Target, bacterial phosphopantetheine adenylyltransferase: MSTVLYPGTFNPIHNGHADLVQRASILFDNVVLGIATSPQKDPSVLALRVDLAKLALAHLDNVDVQGFHGLTVDFAKKIGASVILKGIRTVTDFEYEFQMLNMNRVLNPSLETIFLAPSEEFSYISSTLVRQIASYGGDIGHFVHPAIAEAVKDGQIS

Starting binder, an 89-residue minibinder: SKKPRPTMIIDEKGVRTILTFTEKSSSSSSSDEKVKEVMKSFLKAYFDLLKEVDDPKEIKKRAEKLVEDAIDKIKDNEDWEASSTVELV

Here is the predicted structure of the unmutated complex.
């Protein structure tokens, strides 16, 4: 049984993230989407982000969503994941993620990293762009699940 | 003995390509830089291929050449080896 951890801030989770999780759900027995946060953040905001991500991924029956803080490698060990998944949209993404692979390798040499490309259809979406569009009052419904779009509009998440 | 195996998976337009690098030793030396450069070159070429070609059979044919090139680039390295699969899906 293979479990993969897909870690990130997911601020917010968008259709590019969901596409990557769906692709991973075909390749692995279990996928855990790990929402990283800092210890000083409000626990109720993290819980809301977890619940919204679960809604966005509800069509996938082998996907779980969990919040965590601290080192990704420690969380991977806690949940029994031997593989970290990284999404690669561009060559620039790869350089950053390979640096992170080297750091994680020092911390846990047995933790494998798999780089997975999203479909071209979703490769342009970033959380930063989504937040920027929303800050100007733009409609983000093309980029995120409707529940997430509503939560961002209402100021419940960024 | 379990060693980290950097792996790239691209599953697009009906073709699944997997490129895996396996470390022959536990060194974390400059040889990691060679793997990074080979994967970077492979990624760039693969993304360019996906922009130009839609036919899965043609993508598979060209992807096979790209993984062969990546394997060839690393074959003389004493610390790493590479393997691949390219399949229609």
């Amino acid at each position: 049984m293979s479990t993969v951890l897909y870690p990130g801030t997911f601020n917010p989770i968008h259709n590019g993230h969901a596409d990557l999780v769906q692709r991973a759900s075909i390749l692995f027995d279990n996928v855990v989407l790990g929402i990283a946060t800092s210890p000083q953040k409000d626990p109720s905001v993290l819980a809301l982000r977890v619940d919204l991500a679960k809604l966005a991924l509800a069509h996938l029956d082998n996907v779980d969503v969990q919040g965590f803080h601290g080192l990704t490698v420690d969380f991977a060990k806690k949940i029994g994941a031997s593989v970290i998944l990284k999404g690669i949209r561009t060559v620039t993404d790869f350089e950053y993620e390979f640096q992170m692979l080297n750091m994680n390798r020092v911390l846990n040499p047995s933790l494998e990293t798999i780089f997975l490309a999203p479909s071209e259809e979703f490769s342009y979406i970033s959380s930063t762009l989504v937040r920027q569009i929303a800050s100007y009052g733009g409609d983000i419904g093309h980029f995120v699940h409707p529940a997430i779009a509503e939560a961002v509009k209402d100021g419940q998440i960024s | 003995s379990k060693k980290p195996r950097p792996t790239m998976i691209i599953d697009e337009k009906g073709v699944r390509t997997i490129l895996t690098f396996t470390e022959k030793s536990s060194s974390s030396s400059s040889s990691d830089e060679k793997v990074k450069e080979v994967m970077k070159s492979f990624l760039k070429a693969y993304f360019d291929l996906l922009k130009e070609v839609d036919d899965p059979k043609e993508i598979k044919k060209r992807a096979e050449k790209l993984v062969e090139d990546a394997i060839d680039k690393i074959k003389d390295n004493e610390d790493w080896e590479a393997s691949s699969t390219v399949e229609l899906v």

The site combines a target strand, Glu112 to Leu116, with a helix carrying Phe94, Glu95, Phe98 and Arg105. The binder's first strand pairs with the target strand through backbone hydrogen bonds, while its first helix covers the two phenylalanines. All structures and effects on binding are computed estimates, untested by experiment.

Each mutant carries substitutions in the binder and is compared with the baseline, the best design up to that point.

## Mutant 1

If we introduce Ile9→Val/Lys36→Gln, does predicted binding go down?

Yes, it drops. In the baseline, binder Ile9 rests against target Leu27, Ile114 and Leu116, and binder Lys36 against target Phe98. Shorter side chains may cover these patches less well, but the mutant has no reliable pose, and neither substitution can be singled out.

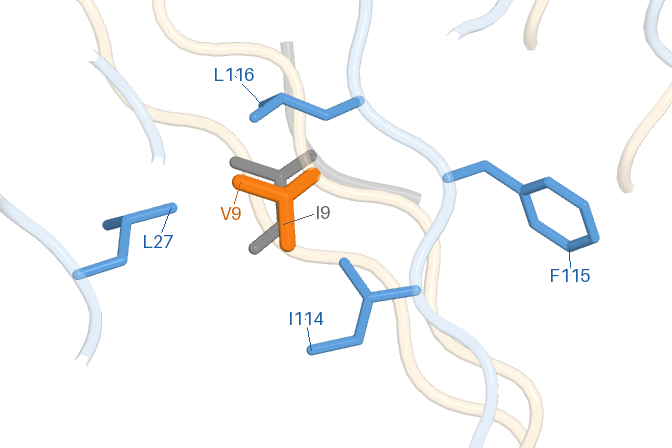
Ile9→Val near target Leu27, Ile114 and Leu116, with the old side chain gray, the new one orange and target residues blue. Each close-up shows one of several predicted models, with close polar atoms joined by dashes; some don't hold up in repeat predictions, and the text doesn't count them.

## Mutant 2

Is Arg5→Pro expected to bind less or more avidly than the baseline?

Less avidly. Arg5, in a binder loop, forms a salt bridge with target Glu112. Proline cannot supply that charge, which plausibly explains the loss, although the mutant's placement is uncertain.

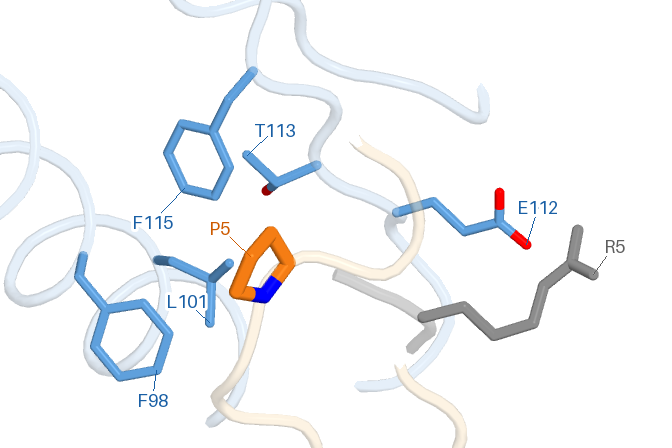
Arg5→Pro laid onto the baseline pose, near target Glu112.

## Mutant 3

Is Ile9→Tyr predicted to bind more tightly than the baseline?

No, less tightly. No dependable complex emerges. A large ring with a polar tip may fit poorly where isoleucine meets target Leu27, Ile114 and Leu116, disturbing the strand pairing.

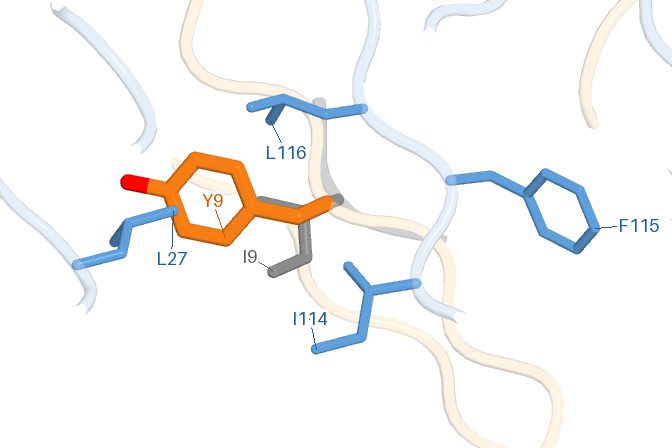
Ile9→Tyr laid onto the baseline pose, beside target Leu27, Ile114 and Leu116.

## Mutant 4

What happens to modeled binding with Ser26→Glu/Lys36→Phe?

It likely stays put, so the starting design remains the baseline. Binder Phe36 reaches target Phe94 and Glu95 as well as Phe98, and binder Met39 gains contact with that same Phe98. Binder loop position 26 has no stable target contact before or after. The broader packing brings no net gain in this pairing.

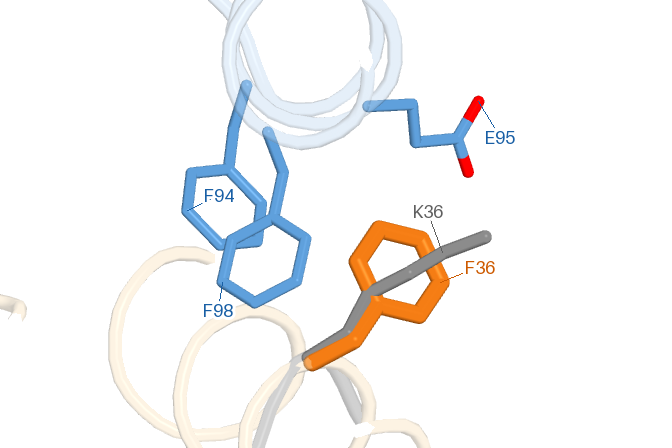
Lys36→Phe beside target Phe94, Glu95 and Phe98.

## Mutant 5

In predicted binding, is Ser28→Arg/Trp80→Phe an improvement or a regression?

A regression. Binder Ser28 has no lasting target contact, whereas binder Trp80 lies against target Arg105. A smaller ring might support that arginine less well, or the added positive charge might repel it. Without a trustworthy pose, the cause stays open.

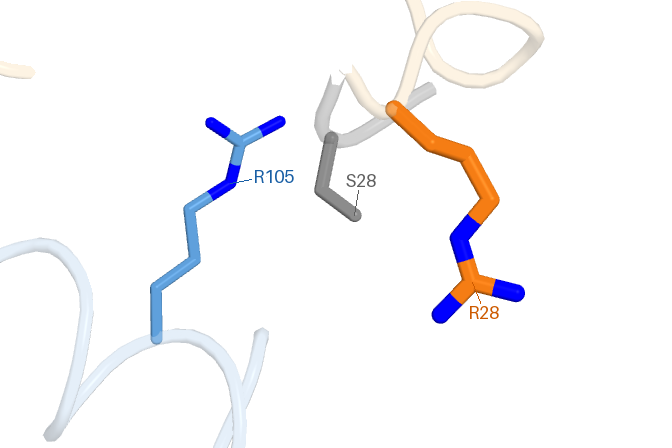
Ser28→Arg laid onto the baseline pose, with target Arg105.

## Mutant 6

If we introduce Glu12→Gly/Lys36→Phe, does computed binding go down?

No, it rises sharply, and this mutant becomes the baseline. Binder Phe36 again spans target Phe94, Glu95 and Phe98, a patch whose aromatic rings should suit another ring. Binder Gly12 gives up glutamate's salt bridge to target Arg23 and hydrogen bond to target Ser119, but binder Asp11 trades its backbone hydrogen bond to that arginine for a salt bridge. Binder Met8 gains target Ile88, while binder Ile9 and Arg16 lose their packing on target Leu27.

Lys36→Phe brought no gain alongside Ser26→Glu, so its partner appears to matter, but neither substitution here is tested alone.

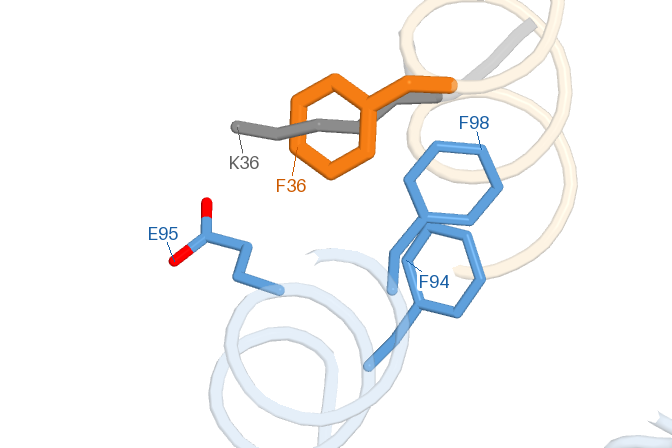
Lys36→Phe with target Phe94, Glu95 and Phe98.

## Mutant 7

Should we expect Ile9→Leu/Arg16→Val to bind less or more avidly than the baseline?

Far less avidly, by prediction. Binder Leu9 keeps the backbone hydrogen bonds and the contact with target Leu116, but exchanges target Ile114 for Leu27. Binder Val16 loses arginine's glancing contact with target Leu27. Isoleucine's branching may suit the paired strand better, though either substitution could be responsible.

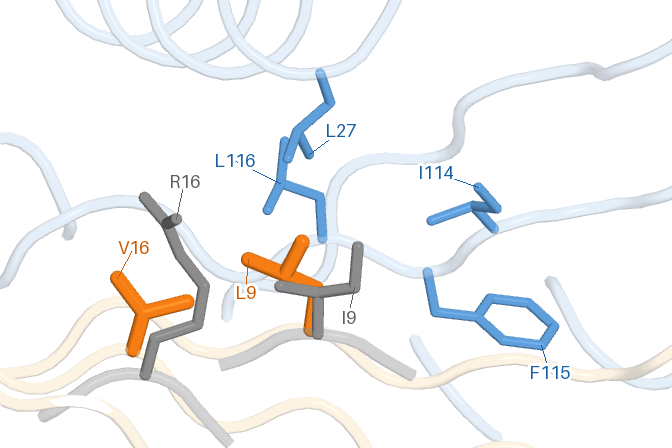
Ile9→Leu/Arg16→Val near target Leu27, Ile114 and Leu116.

## Mutant 8

Does Ser30→Asp bind more tightly than the baseline in the model?

No, less tightly. Binder Ser30 only grazes target Arg105, and aspartate forms no steady contact despite its complementary charge. Binder Met8 also loses target Phe115, so the cost may be indirect.

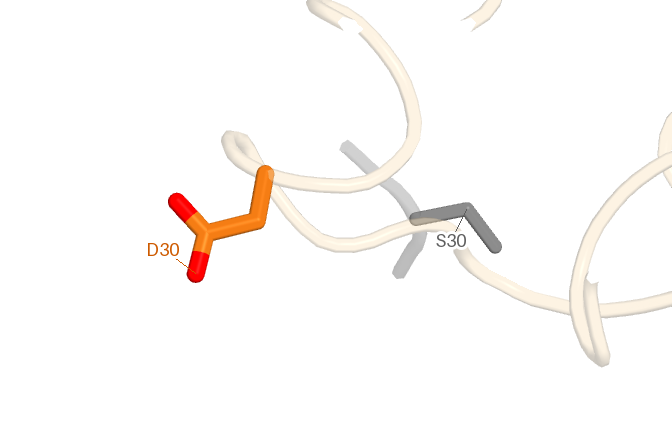
Ser30→Asp, with the old binder laid onto the new pose and no target residue close enough to draw.

## Mutant 9

What happens to predicted binding with Leu50→Tyr?

It likely goes up, and the substitution joins the baseline. Leu50, in the binder's first helix, brushes target Glu120, while tyrosine has no steady target contact. Elsewhere, binder Asp11 regains its backbone hydrogen bond to target Arg23, and binder Arg16 returns to target Leu27. Binder Glu23 loses its salt bridge to target Arg105, and binder Phe47 leaves target Ala117. The binder may settle differently, but these exchanges do not clearly explain the gain.

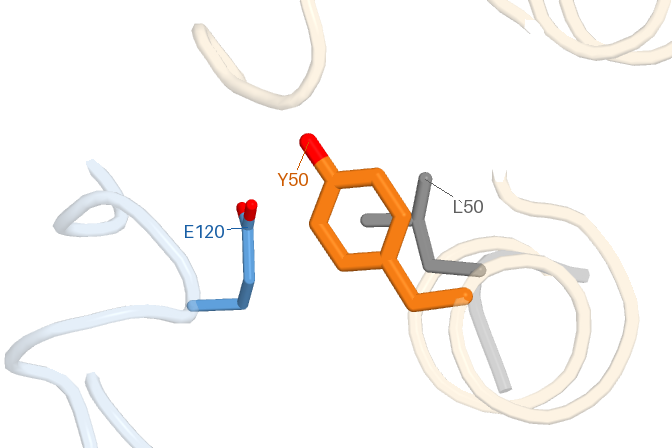
Leu50→Tyr with target Glu120.

## Mutant 10

Is Met8→Tyr/Phe36→Trp an improvement or a regression in modeled binding?

A large regression, with no convincing bound arrangement. Binder Met8 nestles among target Ile88, Phe94 and Phe115, and binder Phe36 covers the adjoining helix. Both replacements are bulkier, so either may crowd this hydrophobic center.

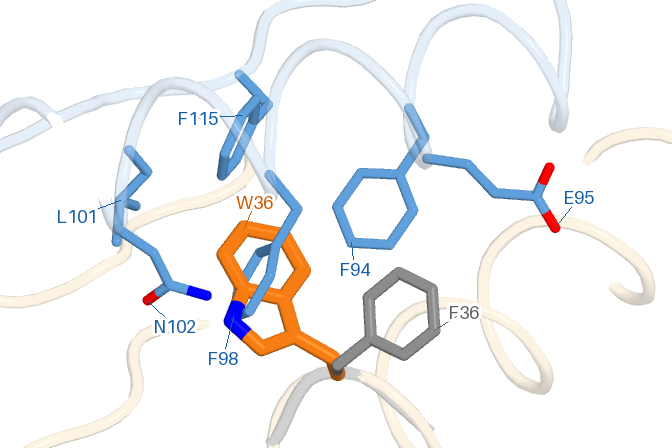
Phe36→Trp laid onto the baseline pose, near target Phe94, Glu95 and Phe98.

## Mutant 11

If we introduce Lys13→Glu, does predicted binding go down?

Yes, it drops. Binder Lys13 lies against target Glu120, which the new glutamate hardly reaches. Repulsion between the two acids is a reasonable explanation, and the return of binder Phe47 to target Ala117 does not compensate.

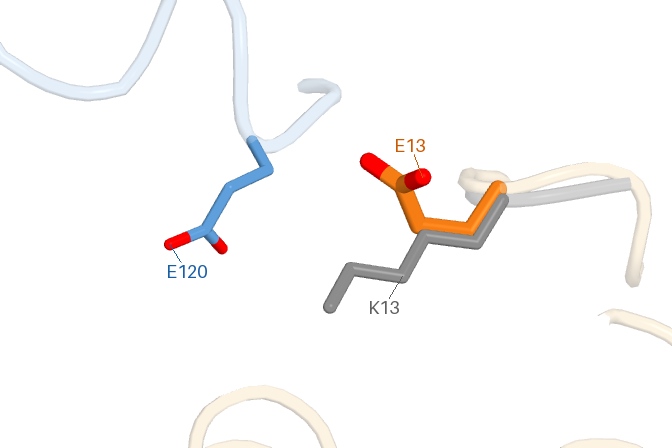
Lys13→Glu beside target Glu120.

## Mutant 12

Is Thr7→Phe/Asp32→Ile expected to bind less or more avidly than the baseline?

Much less avidly, and its position on the target is unresolved. Binder Thr7 pairs with the backbone of target Thr113 and Phe115, while binder Asp32 touches target Phe98 and forms a salt bridge with target Arg105. Isoleucine cannot make that bridge, and phenylalanine may obstruct the pairing, but their effects cannot be separated.

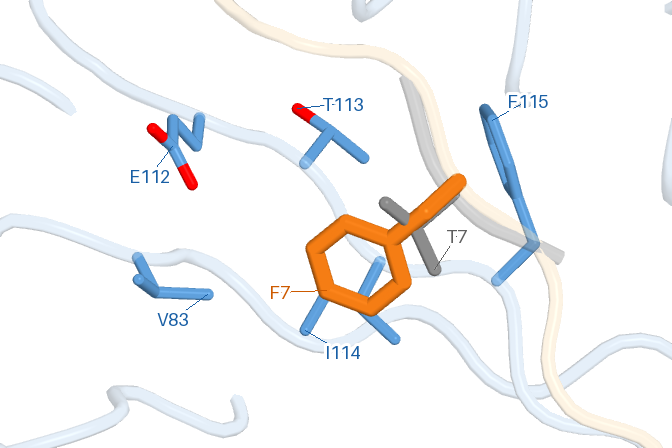
Thr7→Phe laid onto the baseline pose, near target Thr113, Ile114 and Phe115.

## Mutant 13

Is Lys13→Tyr/Phe36→Arg predicted to bind more tightly than the baseline?

No, far less tightly. Binder Tyr13 adds a hydrogen bond to target Glu120. Binder Arg36 forms a salt bridge with target Glu95 and keeps target Phe98, but loses target Phe94. The new polar bonds may fail to repay the lost aromatic packing, though removing the lysine could also contribute.

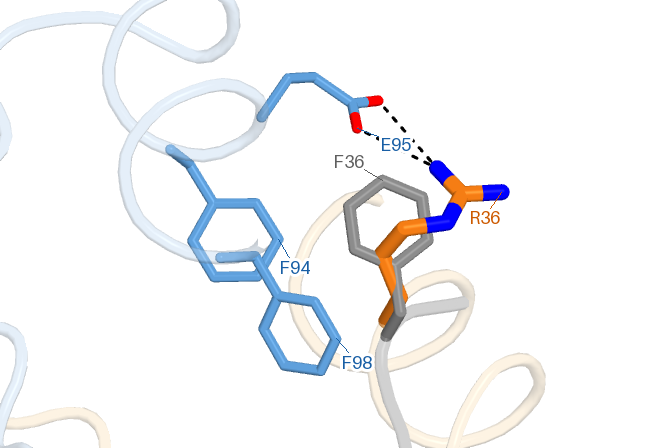
Phe36→Arg beside target Phe94, Glu95 and Phe98.

## Mutant 14

What happens to computed binding with Ser26→Asp?

It likely falls steeply. Neither residue at this binder loop position touches the target consistently, so contacts offer no explanation. If negative charge is unfavorable here, Ser26→Glu may have masked a benefit from Lys36→Phe in mutant 4.

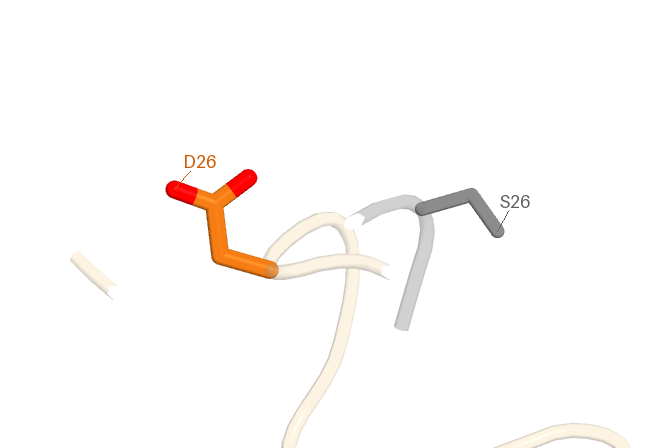
Ser26→Asp, with the old binder laid onto the new pose and no target residue near enough to show.

## Mutant 15

In predicted binding, is Met8→Ile/Lys44→Met an improvement or a regression?

A large regression. Binder Ile8 keeps target Phe115 but loses target Ile88 and Phe94, while binder Met44 touches target Val91 as lysine did. The binder also loses its salt bridge to target Arg23 and some packing on target Leu27 and Glu95. Isoleucine's shorter reach is a plausible cause, though it is not tested alone.

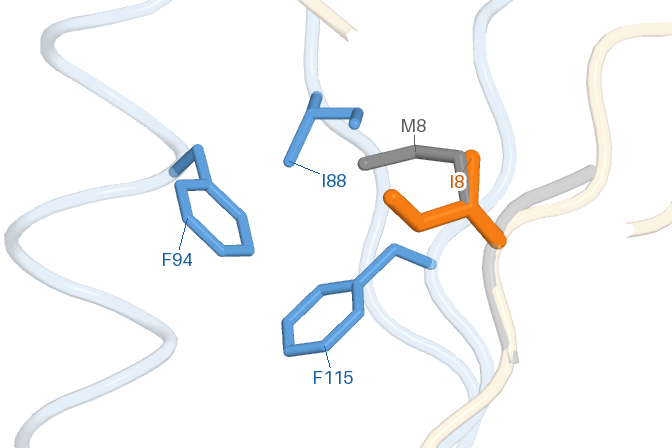
Met8→Ile among target Ile88, Phe94 and Phe115.

## What the target wants

The best design is mutant 9, which carries Glu12→Gly/Lys36→Phe/Leu50→Tyr and is predicted to bind far better than the start, with a confidently modeled interface.

Its sequence: SKKPRPTMIIDGKGVRTILTFTEKSSSSSSSDEKVFEVMKSFLKAYFDLYKEVDDPKEIKKRAEKLVEDAIDKIKDNEDWEASSTVELV

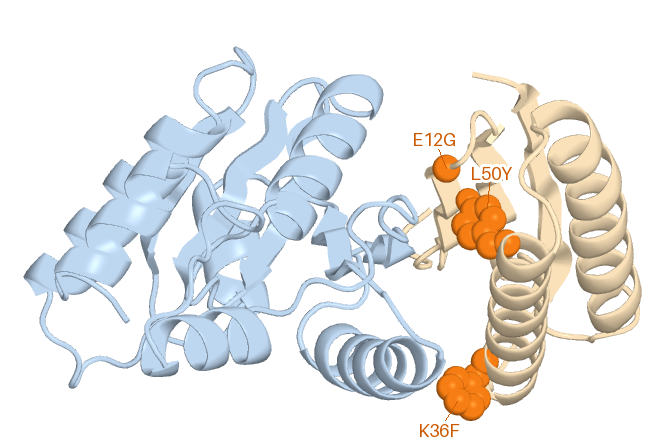
The final complex, with the target pale blue, the binder pale orange and side chains that differ from the start as orange spheres.

The predictions favor a paired strand beside a closely fitted hydrophobic center. On the binder strand, that means beta-branched Thr7 and Ile9 flanking a long, flexible Met8. On the binder helix, Phe36, Met39 and Leu43 cover the patch around target Phe94 and Phe98. Around this center, binder Arg5, Asp11, Asp32 and Lys40 complement target Glu112, Arg23, Arg105 and Glu95, respectively. The models also favor binder Gly12 together with Phe36, and Tyr50, although positions 12 and 50 make little or no target contact.

In the binder, the predictions argue against proline at 5, tyrosine at 9, glutamate at 13 and aspartate at 26 or 30. Less certainly, since these substitutions come in pairs, they discourage reshaping positions 7 to 9, removing Asp32, shrinking Trp80, or replacing Phe36 with tryptophan or arginine.